The target is the CdiI immunity protein domain-containing protein from Amycolatopsis sp. WAC 04182.

Target sequence: MEGTQKFLRNYVADAGSLDELRDDAARTAAWNPRPIRAALRAIDALISDPPRDGTLSWIVEFDAGWVLDDPSDSGAIEFLYRITEVLREVLDRAQR

Starting minibinder: SYLNLLPEEAYEKLKEVLLTITPEERVAAQRKMKAILIEKFGYSPEDAGEAAHKVHKVRRKVQKNPGFTLEEIAEIASPQHARVFLEGYFN

Folding the sequences together gives this model.
């Protein structure tokens, strides 16, 4: 219940681009990386064991506000994977 | 057509629509906006997705603060993005 939807609503929806998301997440991680690590774990788990029948595409389009070219769960997983790449980069830089 | 609105007209109409738009209407309009940007204006799918998402960001700002100004909207979305979103929303 945690994690992925909160991150999408609180970070992804308010960032106007993936570059802005990176900057916003980096500011959080500089103060405290734990919320960014938690989001990454939640998204990774969701990708590894996805729910059924368009749930992922719904979450991305409605919670994150990103409309997918492929509005299937496969398209949503591709988008979520891009989000995890951003978060891993942010955490790598914050860890030093 | 909404594609020929002057910039101020596009932003005024965009704000009016976004104040009351439902989530379902927003998603449908964003999808049509992306299609128009790709097919008519030569956007890549990535650029079209980003442009449509910026209109969603404007919606969030306007619904949180109805006093959000047209100048503030212009910092997020271009007049072309406003026009194309409206075209998708109404047609």
């Amino acid at each position: 219940m945690e994690g992925t939807q909160k991150f999408l609503r609180n970070y992804v929806a308010d960032a106007g681009s993936l570059d802005e998301l990176r900057d916003d997440a980096a500011r959080t991680a500089a103060w405290n990386p734990r919320p960014i690590r938690a989001a990454l774990r939640a998204i990774d788990a969701l990708i590894s064991d996805p729910p059924r029948d368009g749930t992922l595409s719904w979450i991305v389009e409605f919670d994150a506000g990103w409309v997918l070219d492929d509005p299937s769960d496969s398209g949503a997983i591709e988008f979520l994977y891009r989000i995890t790449e951003v978060l891993r980069e942010v955490l790598d830089r914050a860890q030093r | 057509s909404y594609l020929n609105l002057l910039p101020e007209e596009a932003y005024e109409k965009l704000k009016e629509v976004l104040l009351t738009i439902t989530p379902e209407e927003r998603v449908a309009a964003q999808r049509k906006m992306k299609a128009i940007l790709i097919e008519k204006f030569g956007y890549s799918p990535e650029d079209a997705g980003e442009a449509a998402h910026k209109v969603h960001k404007v919606r969030r700002k306007v619904q949180k603060n109805p006093g959000f100004t047209l100048e503030e909207i212009a910092e997020i979305a271009s007049p072309q993005h406003a026009r194309v979103f409206l075209e998708g929303y109404f047609n």

All structures and binding outcomes here were computed, not measured.

The first variant changed the binder's Lys34 to Asn and His53 to Leu, and predicted binding was greatly impaired. Asn34 lost lysine's salt bridge to target Asp69 and its hydrogen bond to the Val67 backbone. Leu53 still touched the target's Val12, Gly16 and Trp66, but could not make histidine's hydrogen bonds. The starting design remained the template, the best design so far.

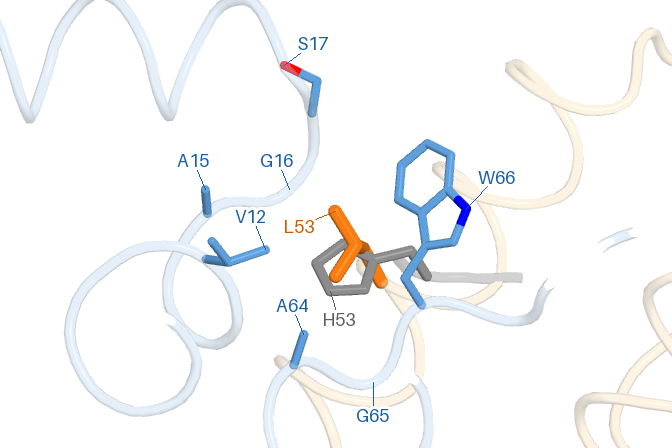
His53 to Leu near target Val12, Gly16 and Trp66, with the old side chain gray, the new one orange and target residues blue. Dashes in these pictures mark polar contacts in a single prediction; the description keeps to bonds found in a majority of the models.

With Pro23 to Gln and Arg31 to Glu, the modelled grip was far worse. Gln23 added a hydrogen bond to the target's Phe62 backbone, but Glu31 put a negative charge beside target Glu61, arginine's former salt-bridge partner. That repulsion probably hurt.

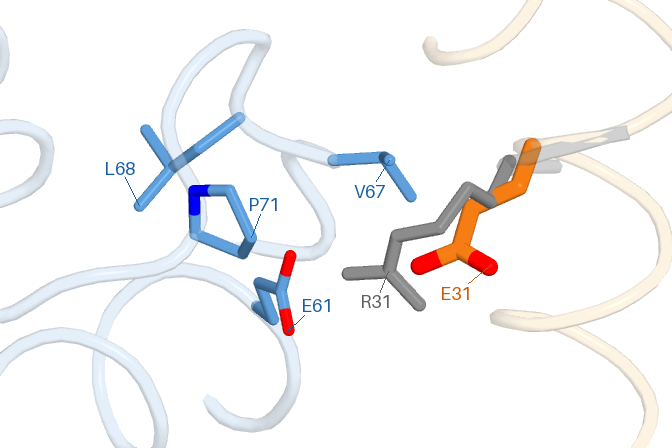
Arg31 to Glu near target Glu61 and Val67.

The model said Lys34 to Arg plus Glu50 to Gln weakened the interface. Arg34 kept the salt bridge to target Asp69 but lost the Val67 backbone bond, so charge alone may not suffice there. Gln50 lay against the target's Ser17 and Trp66, as glutamate had.

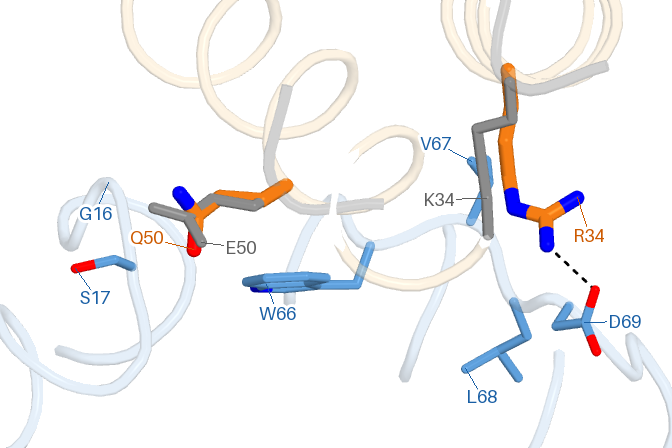
Lys34 to Arg and Glu50 to Gln near target Ser17, Trp66, Val67 and Asp69.

When the binder took on Arg31 to Thr and Lys57 to Arg, its expected engagement fell sharply. Short, neutral Thr31 only grazed target Val67 and no longer paired with Glu61. Arg57 bonded to the target's Asp14 backbone but gave up the salt bridge to Glu20.

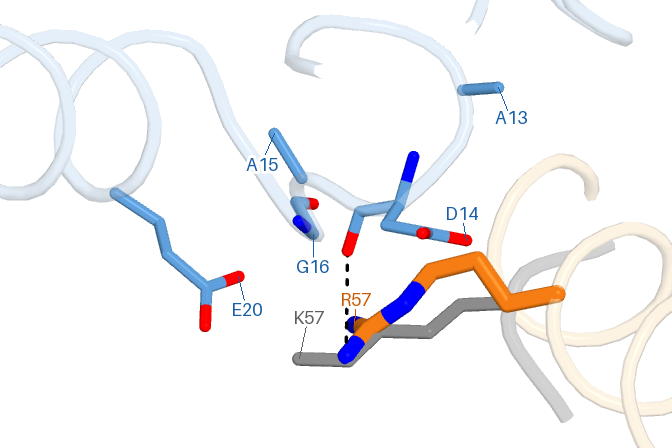
Lys57 to Arg near target Asp14 and Glu20.

Predicted binding under His53 to Gln and Gly67 to Asp was improved, and this became the template. Histidine had hydrogen-bonded to the target backbone at Val12, Ala15 and Gly65, whereas glutamine reached it at Val12, Ala64 and Trp66. Its flexible amide, both donor and acceptor, may fit that backbone better. Binder position 67 made no steady contact before or after.

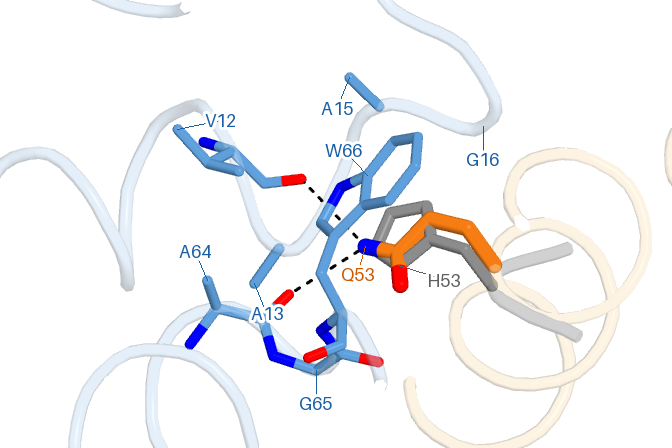
His53 to Gln near target Val12, Ala64 and Trp66.

Next came Lys34 to Val and Glu50 to Arg, which severely impaired computed binding. The binder could not be placed reliably, so any explanation is tentative. Valine could not supply lysine's bonds to target Val67 and Asp69, and arginine reversed the charge beside Ser17 and Trp66.

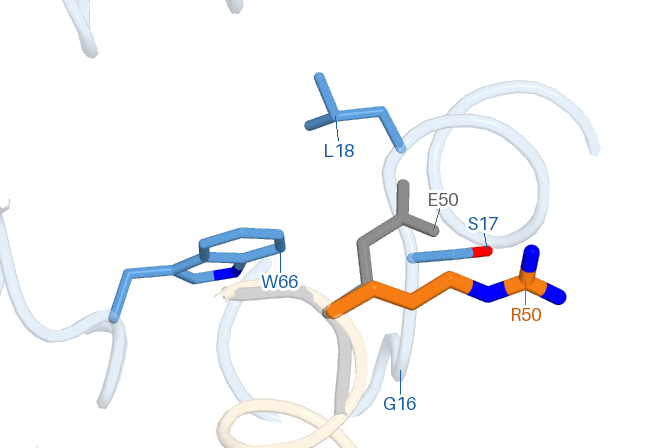
Glu50 to Arg, overlaid on the earlier pose, near target Ser17 and Trp66.

With Glu16 to Lys and Glu50 to Asp, the predicted grip was worse. Binder position 16 stayed off the interface. Asp50 kept its charge and bonded to the target's Leu18 backbone, but lost touch with Trp66, perhaps for being shorter.

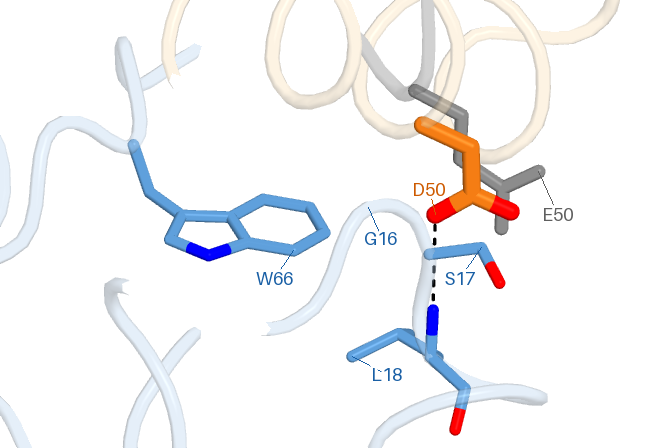
Glu50 to Asp near target Ser17, Leu18 and Trp66.

According to the model, Gln30 to Phe with Glu50 to Tyr weakened the interface drastically, leaving no dependable pose. Phenylalanine could not replace glutamine's hydrogen bond to the target's Gly65 backbone, and either ring may have been too bulky.

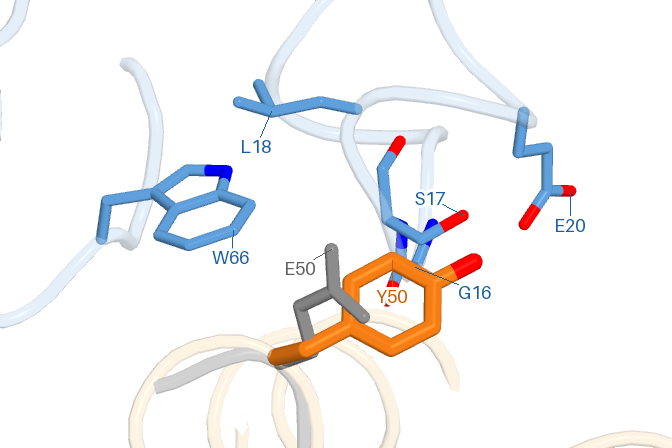
Glu50 to Tyr, overlaid on the earlier pose, near target Ser17 and Trp66.

Given Gln53 to His and Ala77 to Pro, the binder's expected engagement declined. Histidine resumed its original contacts and dropped the bonds to the target's Ala64 and Trp66 backbone. This fitted a preference for glutamine, although Pro77, away from the interface, could also have contributed.

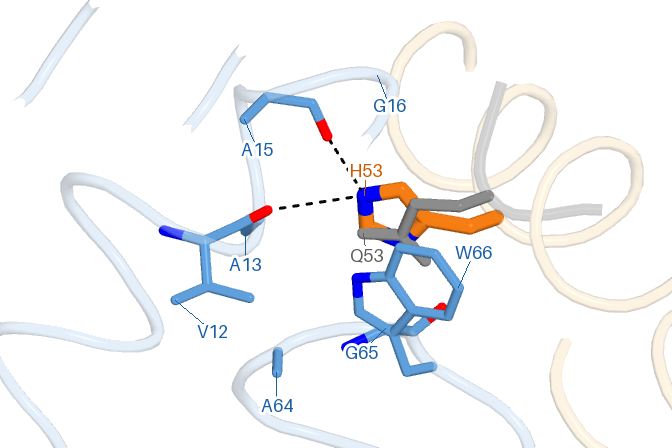
Gln53 to His near target Val12, Ala15, Gly65 and Trp66.

Predicted binding under Arg26 to Met and Lys34 to Ile was heavily impaired, with the binder's placement uncertain. Both mutations removed a positive charge and a donor to the target backbone, at Glu61 and Val67 respectively. Hydrophobic side chains seemed poor substitutes on this acidic stretch.

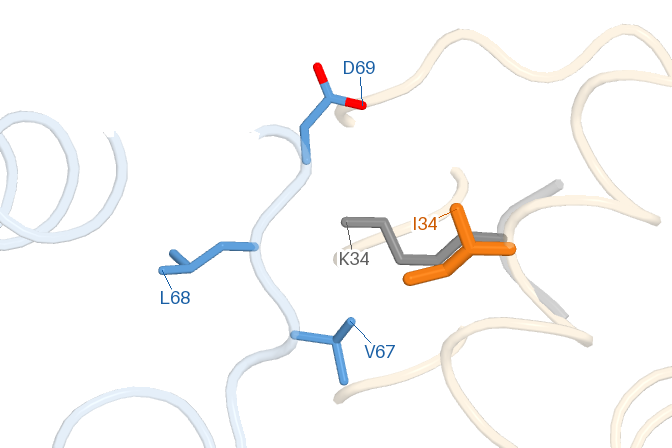
Lys34 to Ile near target Val67 and Asp69.

The following variant carried Arg26 to Asp and Arg60 to Lys, and computed binding dropped steeply. No trustworthy pose emerged. Asp26 introduced a negative charge where arginine had bonded to the backbone of target Glu61, while Lys60 conserved the charge that had paired with target Asp14.

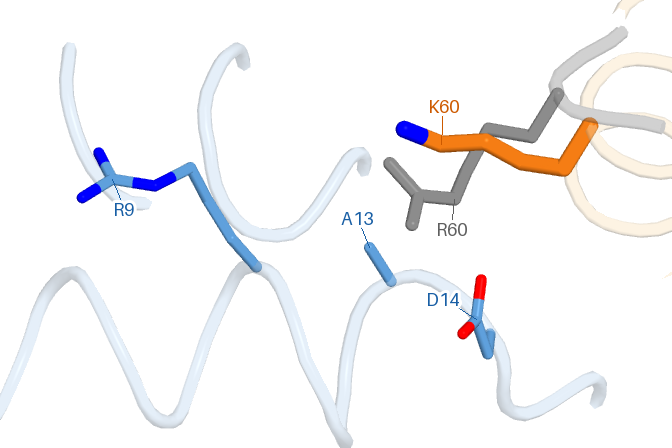
Arg60 to Lys near target Arg9, Ala13 and Asp14.

With Glu50 to Arg and Gln53 to Asn, the modelled grip was much worse, again without a reliable pose. Besides the charge reversal at binder position 50, the shorter asparagine may have been unable to span the target backbone between Val12 and Trp66.

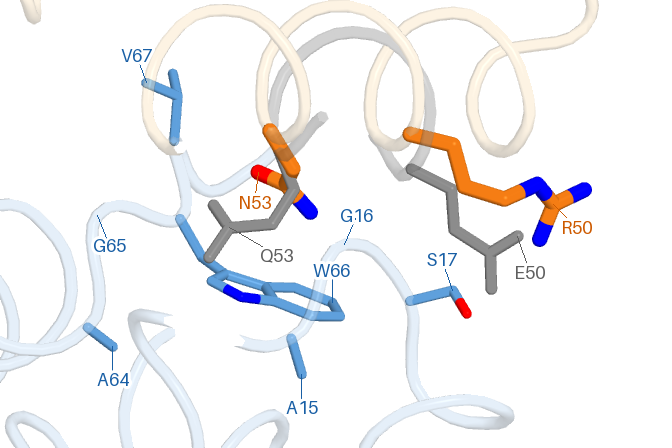
Gln53 to Asn and Glu50 to Arg near target Gly16, Ser17, Ala64 and Trp66.

The model said Val27 to Ile and Glu50 to Arg greatly weakened the interface. Ile27 kept valine's contact with target Phe62 and also reached Glu61, while Arg50 touched Ser17 but lost Trp66. Arg50 had now appeared with different partners in several poor variants, making it the likelier cause.

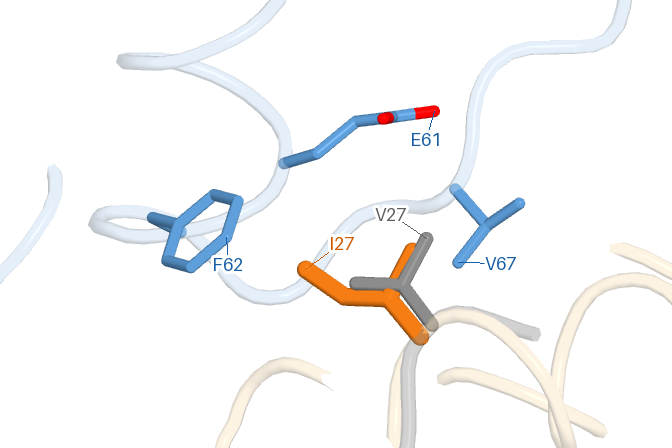
Val27 to Ile near target Glu61 and Phe62.

Once the binder took on Pro45 to Lys and Arg60 to Lys, its expected engagement was enhanced, giving a new template. Proline had only brushed target Asp69, whereas Lys45 rested against it, plausibly helped by the opposite charge. Lys60 kept arginine's contacts with the target's Arg9, Ala13 and Asp14, which suggested that Asp26 had caused the earlier drop.

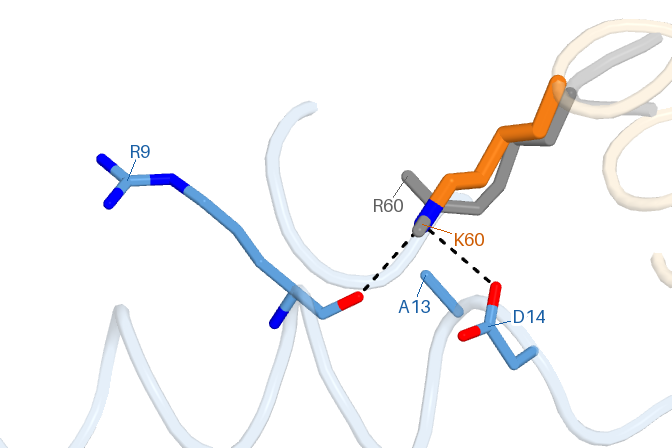
Arg60 to Lys beside target Arg9, Ala13 and Asp14.

Predicted binding under Tyr2 to Phe and Thr69 to Ser was about the same. Both were conservative swaps in binder loops with no lasting target contact, and neither was kept.

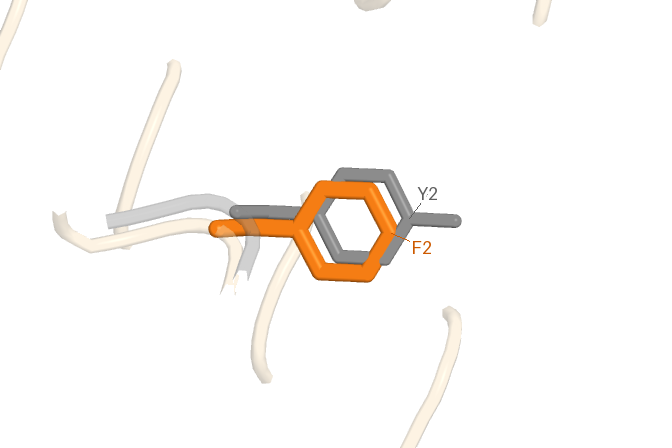
Tyr2 to Phe, with no target residue close enough to draw.

The binder was then changed by Val27 to Leu and Glu50 to Asp, and computed binding was strongly impaired. Leu27 kept valine's contacts with target Glu61 and Phe62, but Asp50 again lost Trp66. The binder's Arg26, Gln30 and Gln53 also lost bonds to the target backbone, suggesting a wider disturbance.

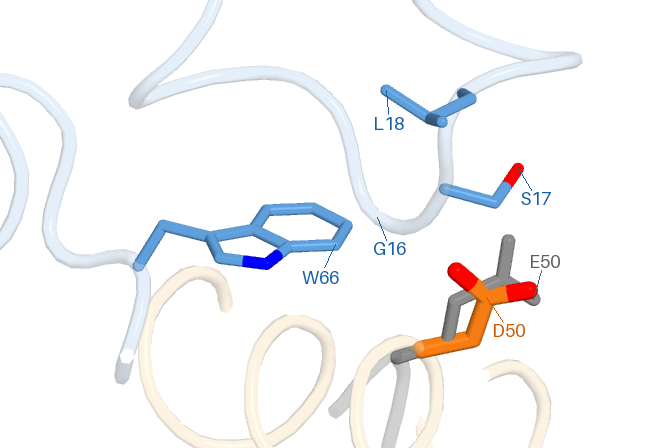
Glu50 to Asp near target Ser17 and Trp66.

With Arg59 to Tyr and Phe90 to Tyr, the predicted grip was better, and both joined the template. Neither position touched the target steadily. The binder's His56 gained a hydrogen bond to the target's Ala13 backbone, while Lys60 lost its contacts, including the Asp14 salt bridge. The contacts did not clearly explain the gain.

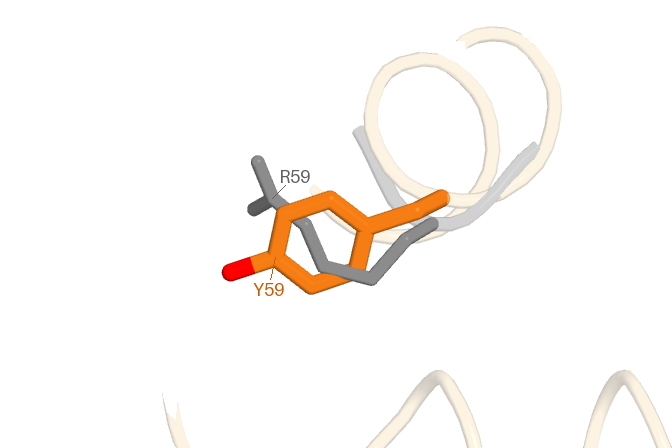
Arg59 to Tyr, with no target residue close enough to draw.

The model said Glu24 to Asp and Gln53 to Lys left the interface about as strong as before. Asp24, like glutamate, only skimmed target Phe62. Lys53 bonded to the target backbone at Val12, Ala13 and Ala15, apparently compensating for the bonds lost at Ala64 and Trp66. The template was unchanged.

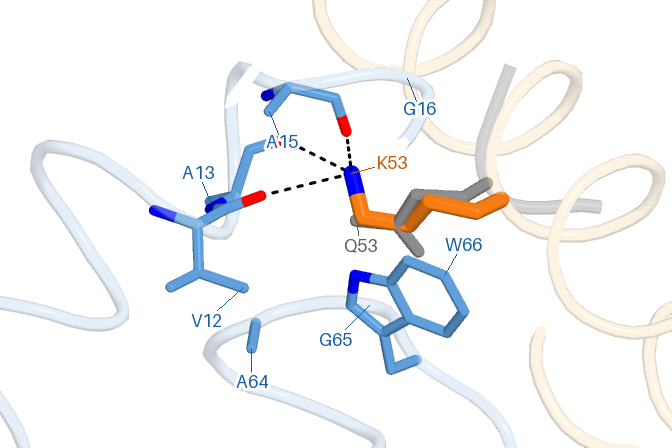
Gln53 to Lys near target Val12, Ala13 and Ala15.

The best design combined Pro45 to Lys, His53 to Gln, Arg59 to Tyr, Arg60 to Lys, Gly67 to Asp and Phe90 to Tyr. It had a confidently modelled interface and was predicted to bind far better than the start.

Final sequence: SYLNLLPEEAYEKLKEVLLTITPEERVAAQRKMKAILIEKFGYSKEDAGEAAQKVHKVYKKVQKNPDFTLEEIAEIASPQHARVFLEGYYN

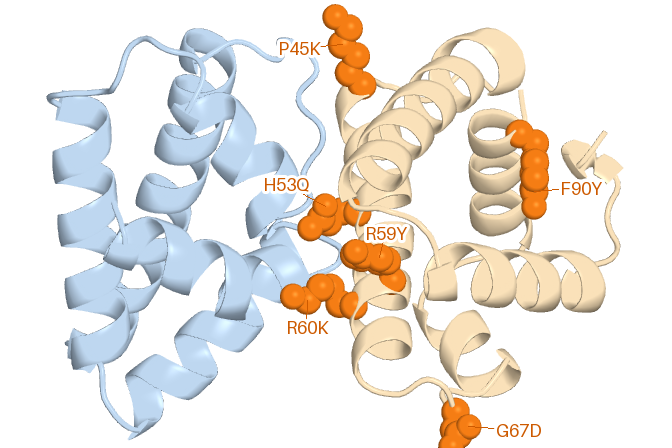
The final complex, with the target pale blue, the binder pale orange and side chains that differ from the start as orange spheres.

Mutations always came in pairs, so preferences at single positions are inferences. The predictions favor long, positive binder side chains facing the target's acids: Arg31 at Glu61, Lys34 and Lys45 at Asp69, and Lys57 at Glu20. The binder's Glu46 supplies the opposite pairing, with target Arg82.

They also favor hydrogen bonds to the exposed target backbone, from the binder's Arg26, Gln30, Lys34, Lys54, His56 and especially position 53, where glutamine did well and lysine appeared comparable. Binder Pro23 and Val27 provide compact nonpolar contact with target Phe62. Glutamate looks safest at binder position 50, since every variant replacing it did worse, though the contacts do not fully explain why.

The predictions argue against acids at binder positions 26 and 31, hydrophobic replacements for the backbone-bonding residues, and shorter side chains at 31, 34, 50 or 53.